Minibinder design against ribosome-binding factor A

The binder covers a two-part surface on ribosome-binding factor A from Gammaproteobacteria. One part is a set of strands and adjoining loops rich in charged side chains, and the other is the largely hydrophobic face of the C-terminal helix. The binder has 80 residues. Its first helix lies by the strands, its second follows the C-terminal helix, and its third reaches both regions.

Target sequence: MGNDFSINSRVESKIHRIISETIIHDIKDPRLRNVSINEVKLSSDLGHAKIYCSSLNSSLGTSTELINLISKASGIFKKNIGKRVSLKKIPQLKFIFDEHEQYANQLTVLIDSAIENDSKK

Starting binder sequence: SEEREERRLEAEERIEDERESKALISQMEKAINDPGTSPRNRRIVEVLLKEAKKLLKKGDPSSFRIIRYAKKEFEKVISQ

Backbone model:
């Protein structure tokens, strides 16, 4: 039994791109157009996908409504995934609003600061 | 049974996340100790390592997601 971790990563990357493009090109609700897809994590059996997303304009009080809206568009997402990814079955999609995006941004700031200090001369 | 399936998937994910994070930390430590690593790259990897260790200690799903971001940054550094 071989380890095919690279297959999950490749499929995750394709799904990430497809969902992001679907939001831009096929979704007409302007509230969903501000949604960014941060990460796709497939289960090991490829049957479930967690879709971590955030919104540029959302407050914490609206995340439940946006999750309901984007989940209702699952049919469009699944249709586009089925067209472009060779899978035996389309994974069930679970959209999770990601409130930790700022941690990732802060990591980038720490890196930039370390580089800047080293090159000050 | 749906609850049991969901708990099983979450437990598998946590085990995978912990294993991947520990492997990343080991790779970062090797890069820091490699005499061929530039001082600039060593400094970047030291920052990433410090944060990865802190996040692994917390061990919640959000922290593992940030560790995966740190892995992408580490891979950029060592590929240059």
């Amino acid at each position: 039994m071989g380890n095919d971790f690279s297959i999950n990563s490749r499929v995750e990357s394709k799904i990430h791109r497809i969902i992001s493009e679907t939001i831009i090109h096929d979704i007409k609700d302007p509230r969903l157009r501000n949604v960014s897809i941060n990460e796709v994590k497939l289960s090991s059996d490829l049957g479930h996908a967690k879709i971590y997303c955030s919104s540029l304009n959302s407050s914490l009080g609206t995340s439940t409504e946006l999750i309901n809206l984007i989940s209702k568009a699952s049919g469009i997402f699944k249709k586009n995934i089925g067209k472009r990814v060779s899978l035996k079955k389309i994974p069930q999609l679970k959209f999770i609003f990601d409130e930790h995006e700022q941690y990732a941004n802060q990591l980038t700031v720490l890196i930039d600061s370390a580089i800047e200090n080293d090159s000050k001369k | 049974s749906e609850e049991r399936e969901e708990r099983r998937l979450e437990a598998e994910e946590r085990i995978e996340d912990e294993r991947e994070s520990k492997a990343l930390i080991s790779q970062m430590e090797k890069a820091i100790n490699d005499p061929g690593t530039s001082p600039r790259n060593r400094r970047i990897v030291e920052v990433l390592l410090k944060e990865a260790k802190k996040l692994l200690k917390k061990g919640d799903p959000s922290s593992f997601r940030i560790i995966r971001y740190a892995k992408k940054e580490f891979e950029k550094v060592i590929s240059q």

All structures and changes in binding described here are a computer model's predictions, not laboratory observations. Each mutant is made from, and compared with, the template, meaning the best design so far.

1. Swapping isoleucine 44 to alanine, in the binder's second helix, is expected to help. Ile44 rests against the target's Ile111 and Ile115, whereas the small alanine reaches only Ile111. Binder Arg43 now meets Ile115, binder Glu51 gains a hydrogen bond to target Tyr103, and binder Glu5 no longer sits near the similarly charged target Asp45. Trimming the side chain may let the helices settle together more comfortably. This mutant becomes the template.

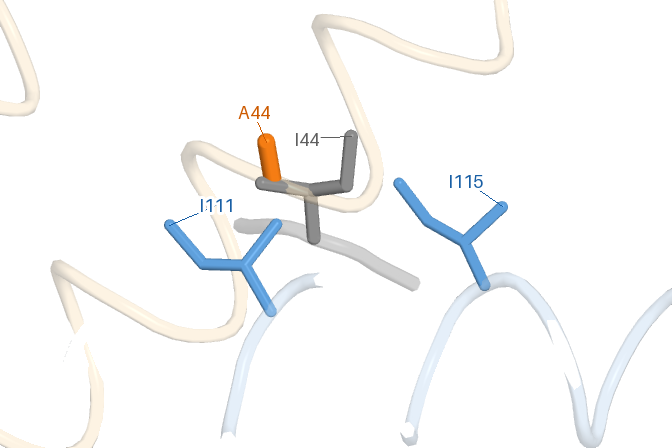
Isoleucine 44 to alanine beside target Ile111 and Ile115, with the old side chain gray, the new one orange and target residues blue. The close-ups each come from a single predicted structure, whose polar contacts are dashed; only those that persist from model to model count as bonds in the text.

2. Changing glutamate 73 to tyrosine, in the third helix, ranks lower. The ring keeps the glutamate's contact with target Ile111 and adds Thr108. Elsewhere, binder Glu12 gains a hydrogen bond to target Ser44, but binder Ser62 loses its bond to target His100, and binder Glu5 is again close to target Asp45. A rigid, bulky ring here may disturb the fit of the wider interface. The template keeps Glu73.

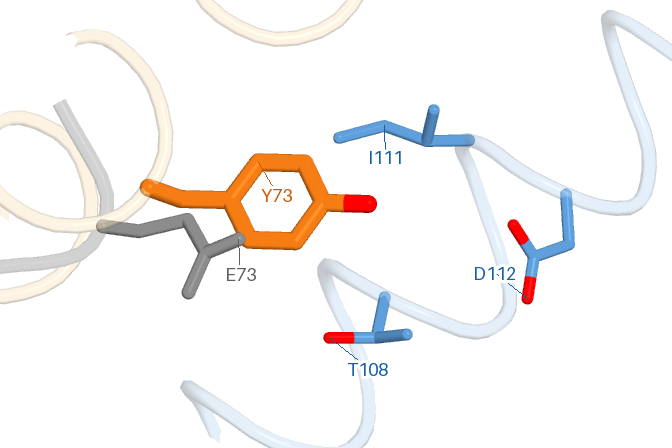
Glutamate 73 to tyrosine, with target Thr108, Ile111 and Asp112.

3. The swap of tyrosine 69 to glutamate, also in the third helix, is predicted to be harmful. Tyr69 hydrogen-bonds to target Asp98 and lies against that residue, Glu101 and Ala104. The glutamate turns instead to target His100 and Tyr103, while binder Ser62 and Glu51 lose their respective hydrogen bonds to those residues. The likely cost is trading a broad ring for a negative charge beside an acidic patch. Tyr69 stays.

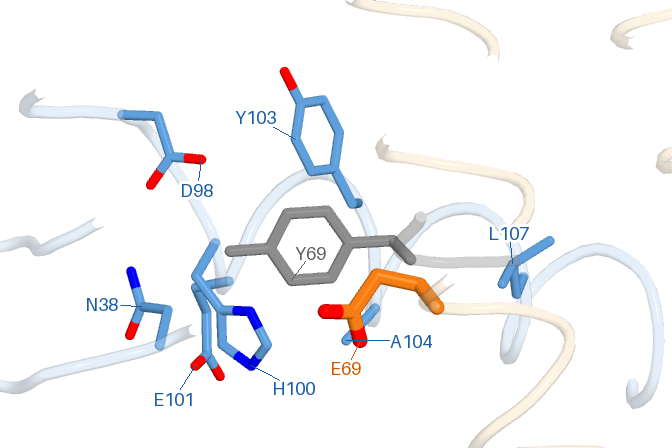
Tyrosine 69 to glutamate among target Asp98, His100, Glu101, Tyr103 and Ala104.

4. The mutant taking glutamate 73 to arginine ranks about level with the template. Arginine still touches target Ile111 and adds a hydrogen bond to Thr108, and the binder sits somewhat differently on the target. The salt bridge from binder Glu20 to target Lys41 gives way to one from Glu13, and binder Arg43 leaves target Ile115. Gains and losses appear to cancel, and the swap is not kept.

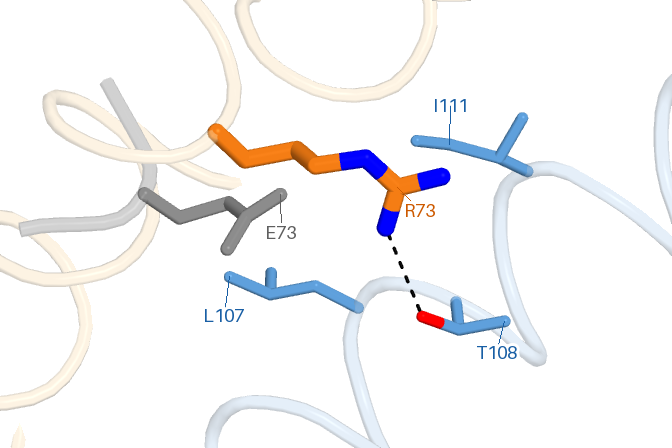
Glutamate 73 to arginine, with target Leu107, Thr108 and Ile111.

5. Swapping arginine 65 to leucine, in the third helix, is expected to hurt badly. Arg65 forms salt bridges with target Glu39 and Asp98 and leans on Tyr52 and His100, linking the strands to the loop before the C-terminal helix. With leucine, the binder cannot be placed reliably, so there are no new contacts to describe. A shorter, purely hydrophobic side chain presumably cannot serve this polar site. The template is unchanged.

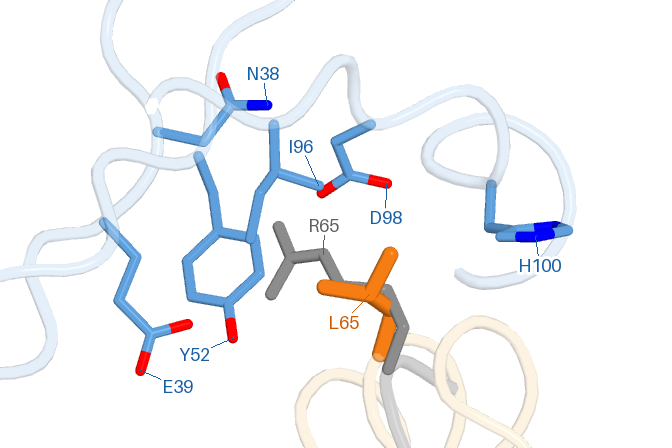
Arginine 65 to leucine, with target Glu39, Tyr52, Asp98 and His100.

6. Changing glutamate 73 to glutamine is predicted to be harmless, though no help. The neutral amide gives up target Ile111 and only grazes Thr108, and binder Glu51 loses its hydrogen bond to target Tyr103. Since acidic, basic and neutral flexible side chains rank alike here, charge seems to matter little at this position. Glu73 remains.

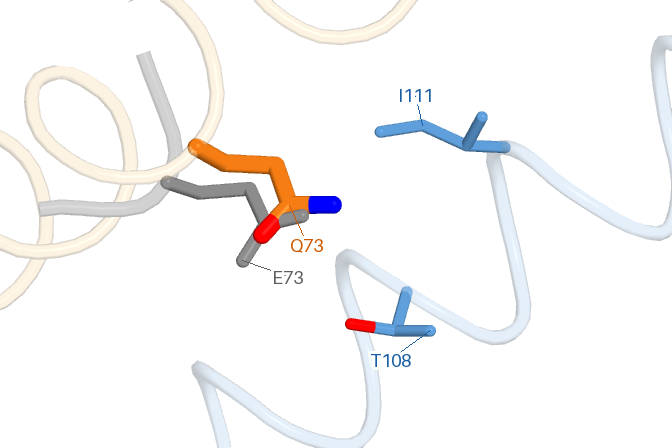
Glutamate 73 to glutamine beside target Thr108 and Ile111.

7. With arginine 65 changed to glutamate, the design ranks worse. Glutamate still lies against target Tyr52, but the salt bridges to Glu39 and Asp98 are gone, as is the contact with His100. An acid cannot pair with these carboxylates, which probably accounts for the drop. The contacts do not explain why reversing the charge costs less than leucine does. The template retains Arg65.

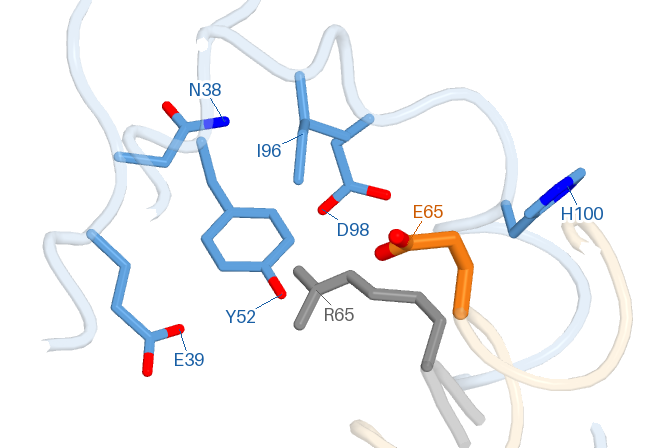
Arginine 65 to glutamate, with target Glu39, Tyr52, Asp98 and His100.

8. The swap of glutamate 16 to aspartate, in the first helix, leaves the ranking about the same. Glu16 touches target Ser44 and hydrogen-bonds to its backbone. Aspartate, one carbon shorter, makes no lasting contact with the target, which suggests that the glutamate's link to this loop is worth little. The swap is not carried forward.

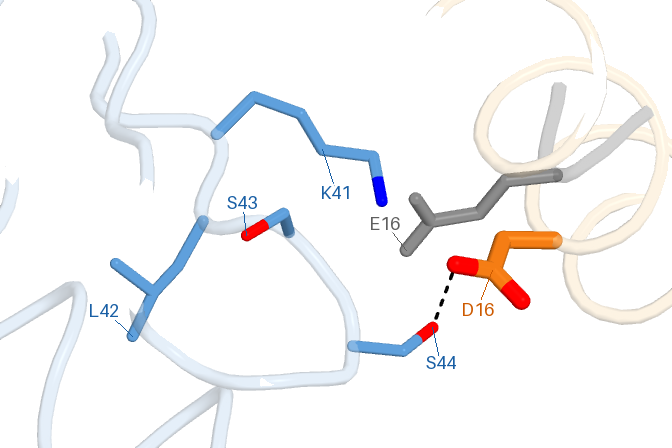
Glutamate 16 to aspartate near target Lys41, Leu42, Ser43 and Ser44.

9. Changing glutamate 51 to tyrosine, in the second helix, is expected neither to help nor to hurt. Glu51 hydrogen-bonds to target Tyr103 and lies across Leu107 and Leu110, of which the tyrosine keeps only Leu110. Either the lost contacts are minor, or a ring against that leucine makes up for them. The template keeps Glu51.

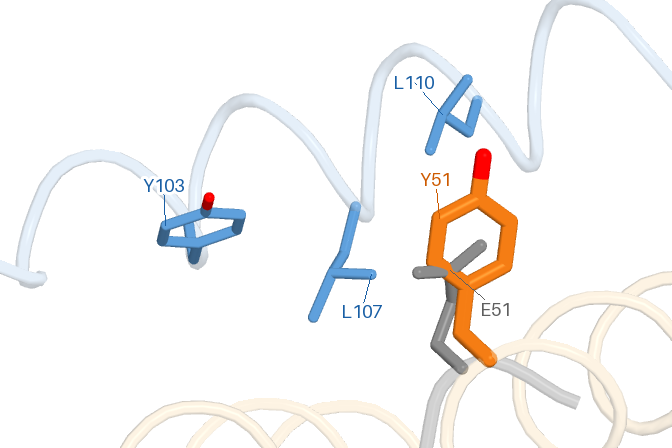
Glutamate 51 to tyrosine, with target Tyr103, Leu107 and Leu110.

10. The mutant taking leucine 9 to serine, in the first helix, ranks much like the template. Leu9 sits against target His48, while the small polar serine finds no regular partner. Binder Glu13 also stops packing against target Lys50. The hydrophobic contact with His48 thus appears dispensable, but removing it gains nothing, and Leu9 stays.

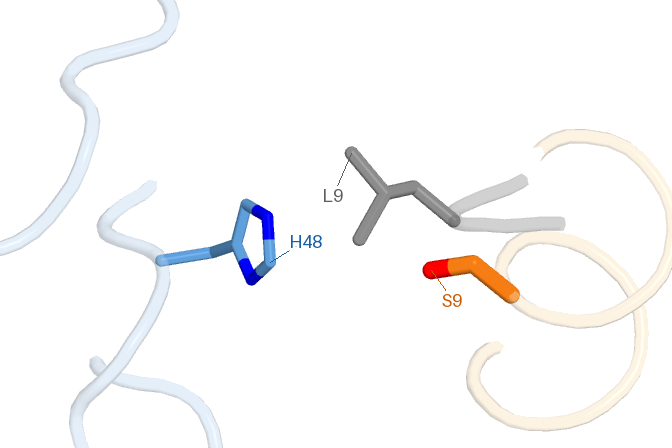
Leucine 9 to serine beside target His48.

11. Swapping arginine 43 to asparagine, in the second helix, is predicted to be harmful. Arg43 stretches along target Ala114 and Ile115 and ends in a salt bridge with Asp118. Asparagine still hydrogen-bonds to Asp118 but loses the charge pairing and the hydrophobic contacts, and binder Ala44 parts from target Ile111. Arginine probably suits this spot because it offers both a long nonpolar stem and a positive tip. It remains in the template.

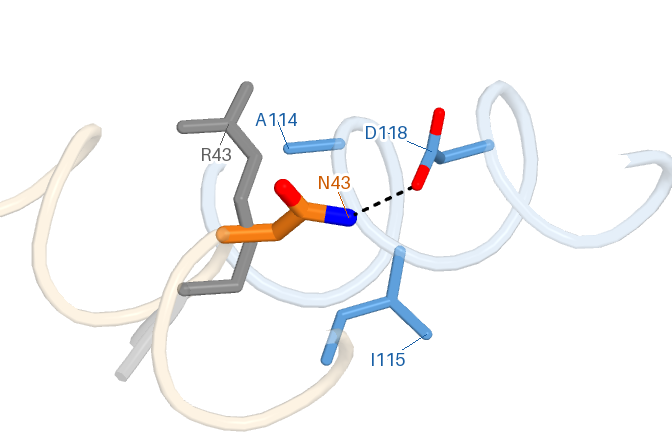
Arginine 43 to asparagine, with target Ala114, Ile115 and Asp118.

12. With glutamate 16 changed to arginine, the design ranks higher. The side chain leaves target Ser44 to lie against Phe5, form a salt bridge with the target's Glu12 and hydrogen-bond to the backbone of Leu42. The binder's own Glu12 takes up a hydrogen bond to Ser44. Arginine's length and charge bring in the target's N-terminal helix, which neither acid at this position engages, and that seems to outweigh its closeness to the positive target Lys41. This mutant, carrying Ala44 and Arg16, becomes the template.

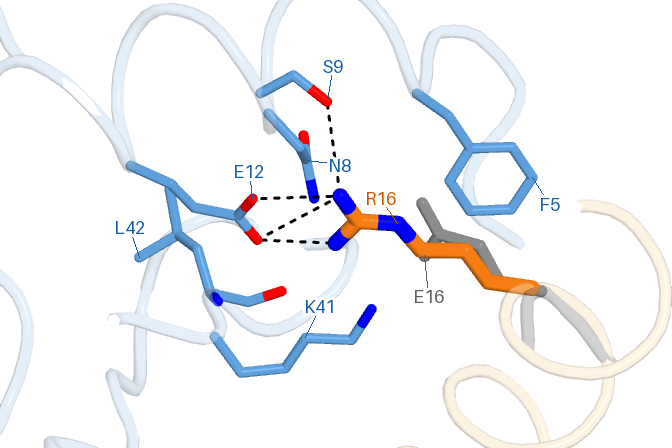
Glutamate 16 to arginine, with the old binder laid onto the new pose, near target Phe5, Glu12, Lys41 and Leu42.

13. The swap of alanine 52 to valine, in the second helix, is predicted to be neutral. Neither side chain engages the target in any sustained way, and the other contacts are unaltered. The added hydrophobic bulk apparently has no target surface to cover. Ala52 is retained.

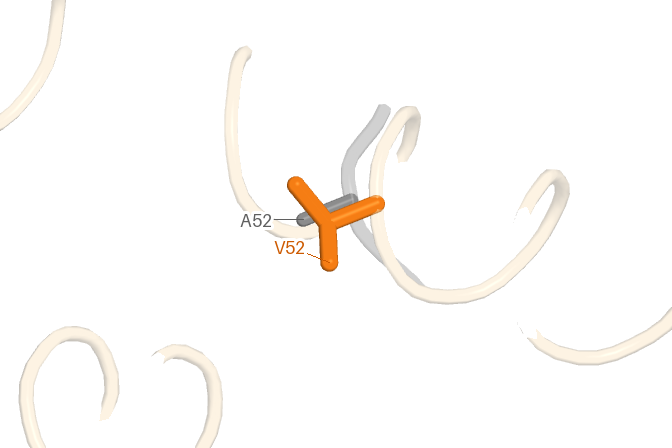
Alanine 52 to valine, with no target residue near enough to be drawn.

14. Changing serine 62 to leucine, in the third helix, is expected to hurt. The serine hydroxyl hydrogen-bonds to target His100. Leucine presses against His100 and Tyr103 but cannot form that bond, and binder Ile66 loses its contact with the histidine. A polar partner for His100 seems more useful here than extra hydrophobic surface. The template keeps Ser62.

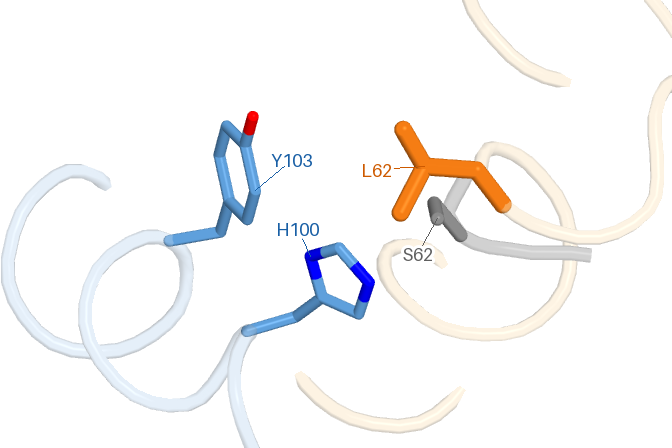
Serine 62 to leucine beside target His100 and Tyr103.

15. The mutant taking serine 62 to glutamate ranks about the same as the template. Glutamate preserves the hydrogen bond to target His100 and also rests against that residue. Set beside the leucine result, this suggests that the position has room for a larger side chain as long as it can still hydrogen-bond. The swap is not adopted.

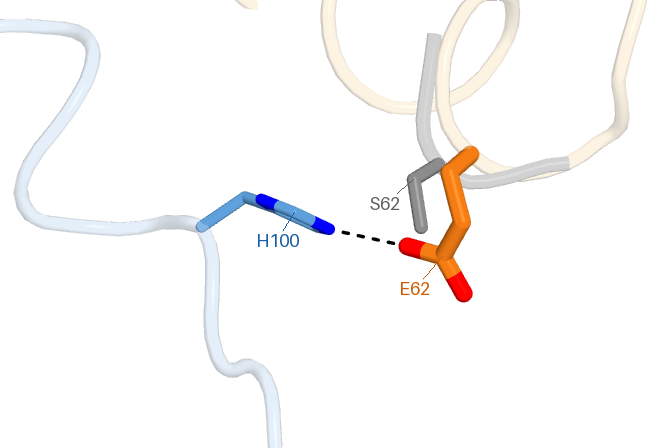
Serine 62 to glutamate beside target His100.

16. Swapping tyrosine 69 to phenylalanine is expected to make little difference. Removing the hydroxyl ends the hydrogen bond to target Asp98, and the ring stays on His100 while losing Glu101 and Ala104. Binder Arg65 also moves off His100. Because phenylalanine is tolerated where glutamate is not, the ring probably matters more than the hydroxyl. Tyr69 stays in the template.

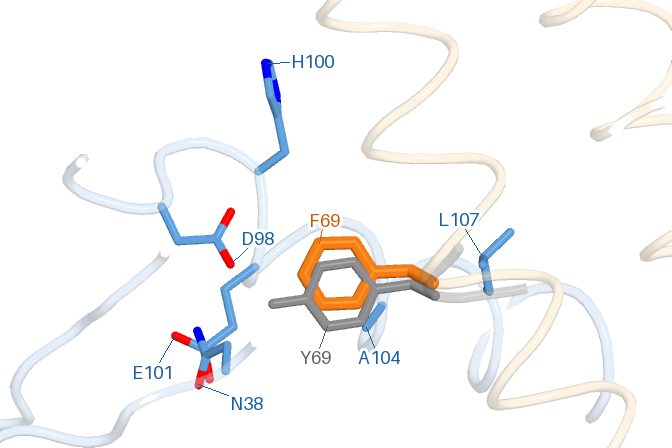
Tyrosine 69 to phenylalanine among target Asp98, His100, Glu101 and Ala104.

17. The swap of isoleucine 66 to glutamate, in the third helix, is predicted to be helpful. Ile66 lies against target His100 and Tyr103. Glutamate keeps those contacts and adds a hydrogen bond to His100, while binder Leu55 comes to rest on Tyr103. The gain plausibly comes from satisfying the histidine's polar ring without sacrificing packing. Glu66 joins Ala44 and Arg16 in the template.

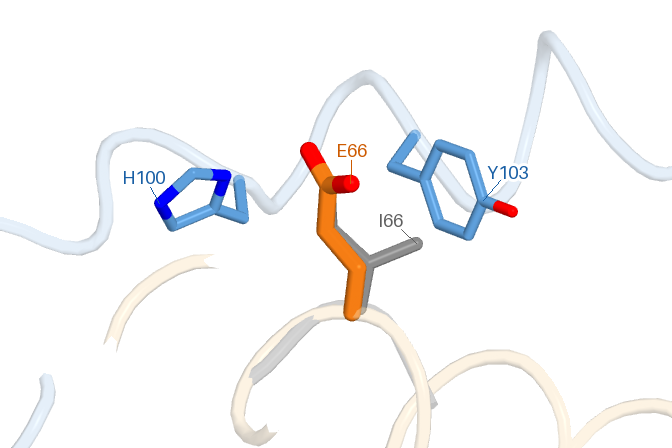
Isoleucine 66 to glutamate beside target His100 and Tyr103.

18. With arginine 65 changed to glycine, the design ranks far worse. Lacking a side chain, the residue merely brushes target His100 and loses Tyr52 along with the salt bridges to Glu39 and Asp98. Binder Glu66 also loses its hydrogen bond to His100. New contacts from the first helix, including a salt bridge from binder Arg8 to target Asp45, do not compensate. The missing salt bridges are again a likely cause, and glycine may also loosen the helix. The template keeps Arg65.

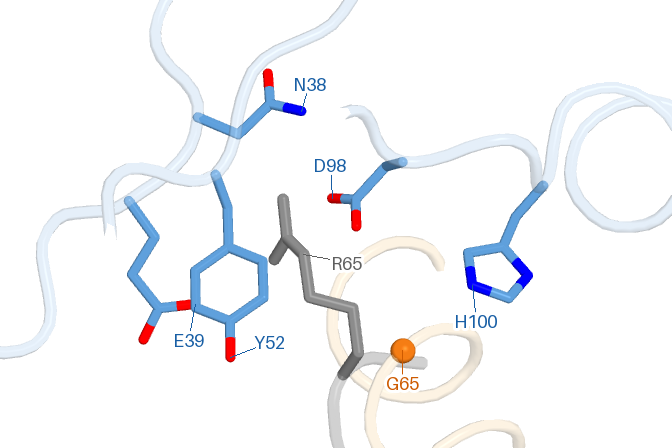
Arginine 65 to glycine, with target Glu39, Tyr52, Asp98 and His100.

The best design overall is mutant 17, which combines isoleucine 44 to alanine, glutamate 16 to arginine and isoleucine 66 to glutamate. It ranks far better than the starting binder, and its interface is predicted with confidence.

Final binder sequence: SEEREERRLEAEERIRDERESKALISQMEKAINDPGTSPRNRRAVEVLLKEAKKLLKKGDPSSFREIRYAKKEFEKVISQ

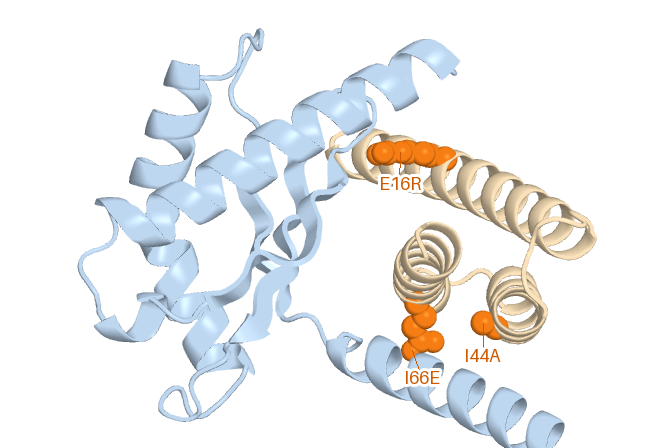
The whole final complex, with the target pale blue, the binder pale orange and the side chains that differ from the start as orange spheres.

Against this target, the predictions favor arginines that pair with acidic residues while lying on neighboring nonpolar surface. Binder Arg65, between target Glu39 and Asp98, is the most sensitive position tested. Binder Arg43 plays a similar part at target Asp118, as does binder Arg16 at target Glu12 and Phe5.

Around target His100, the predictions favor hydrogen-bonding side chains, with serine or glutamate at binder position 62 and glutamate at 66, alongside an aromatic ring at 69. Facing target Ile111, a small alanine is preferred to isoleucine at binder position 44. Binder positions 9, 51 and 52 tolerate the swaps tried, and 73 accepts flexible polar residues regardless of charge. The changes to avoid, as modelled, are replacing Arg65, shortening Arg43 to a neutral residue, and placing an acid at 69, a leucine at 62 or a tyrosine at 73.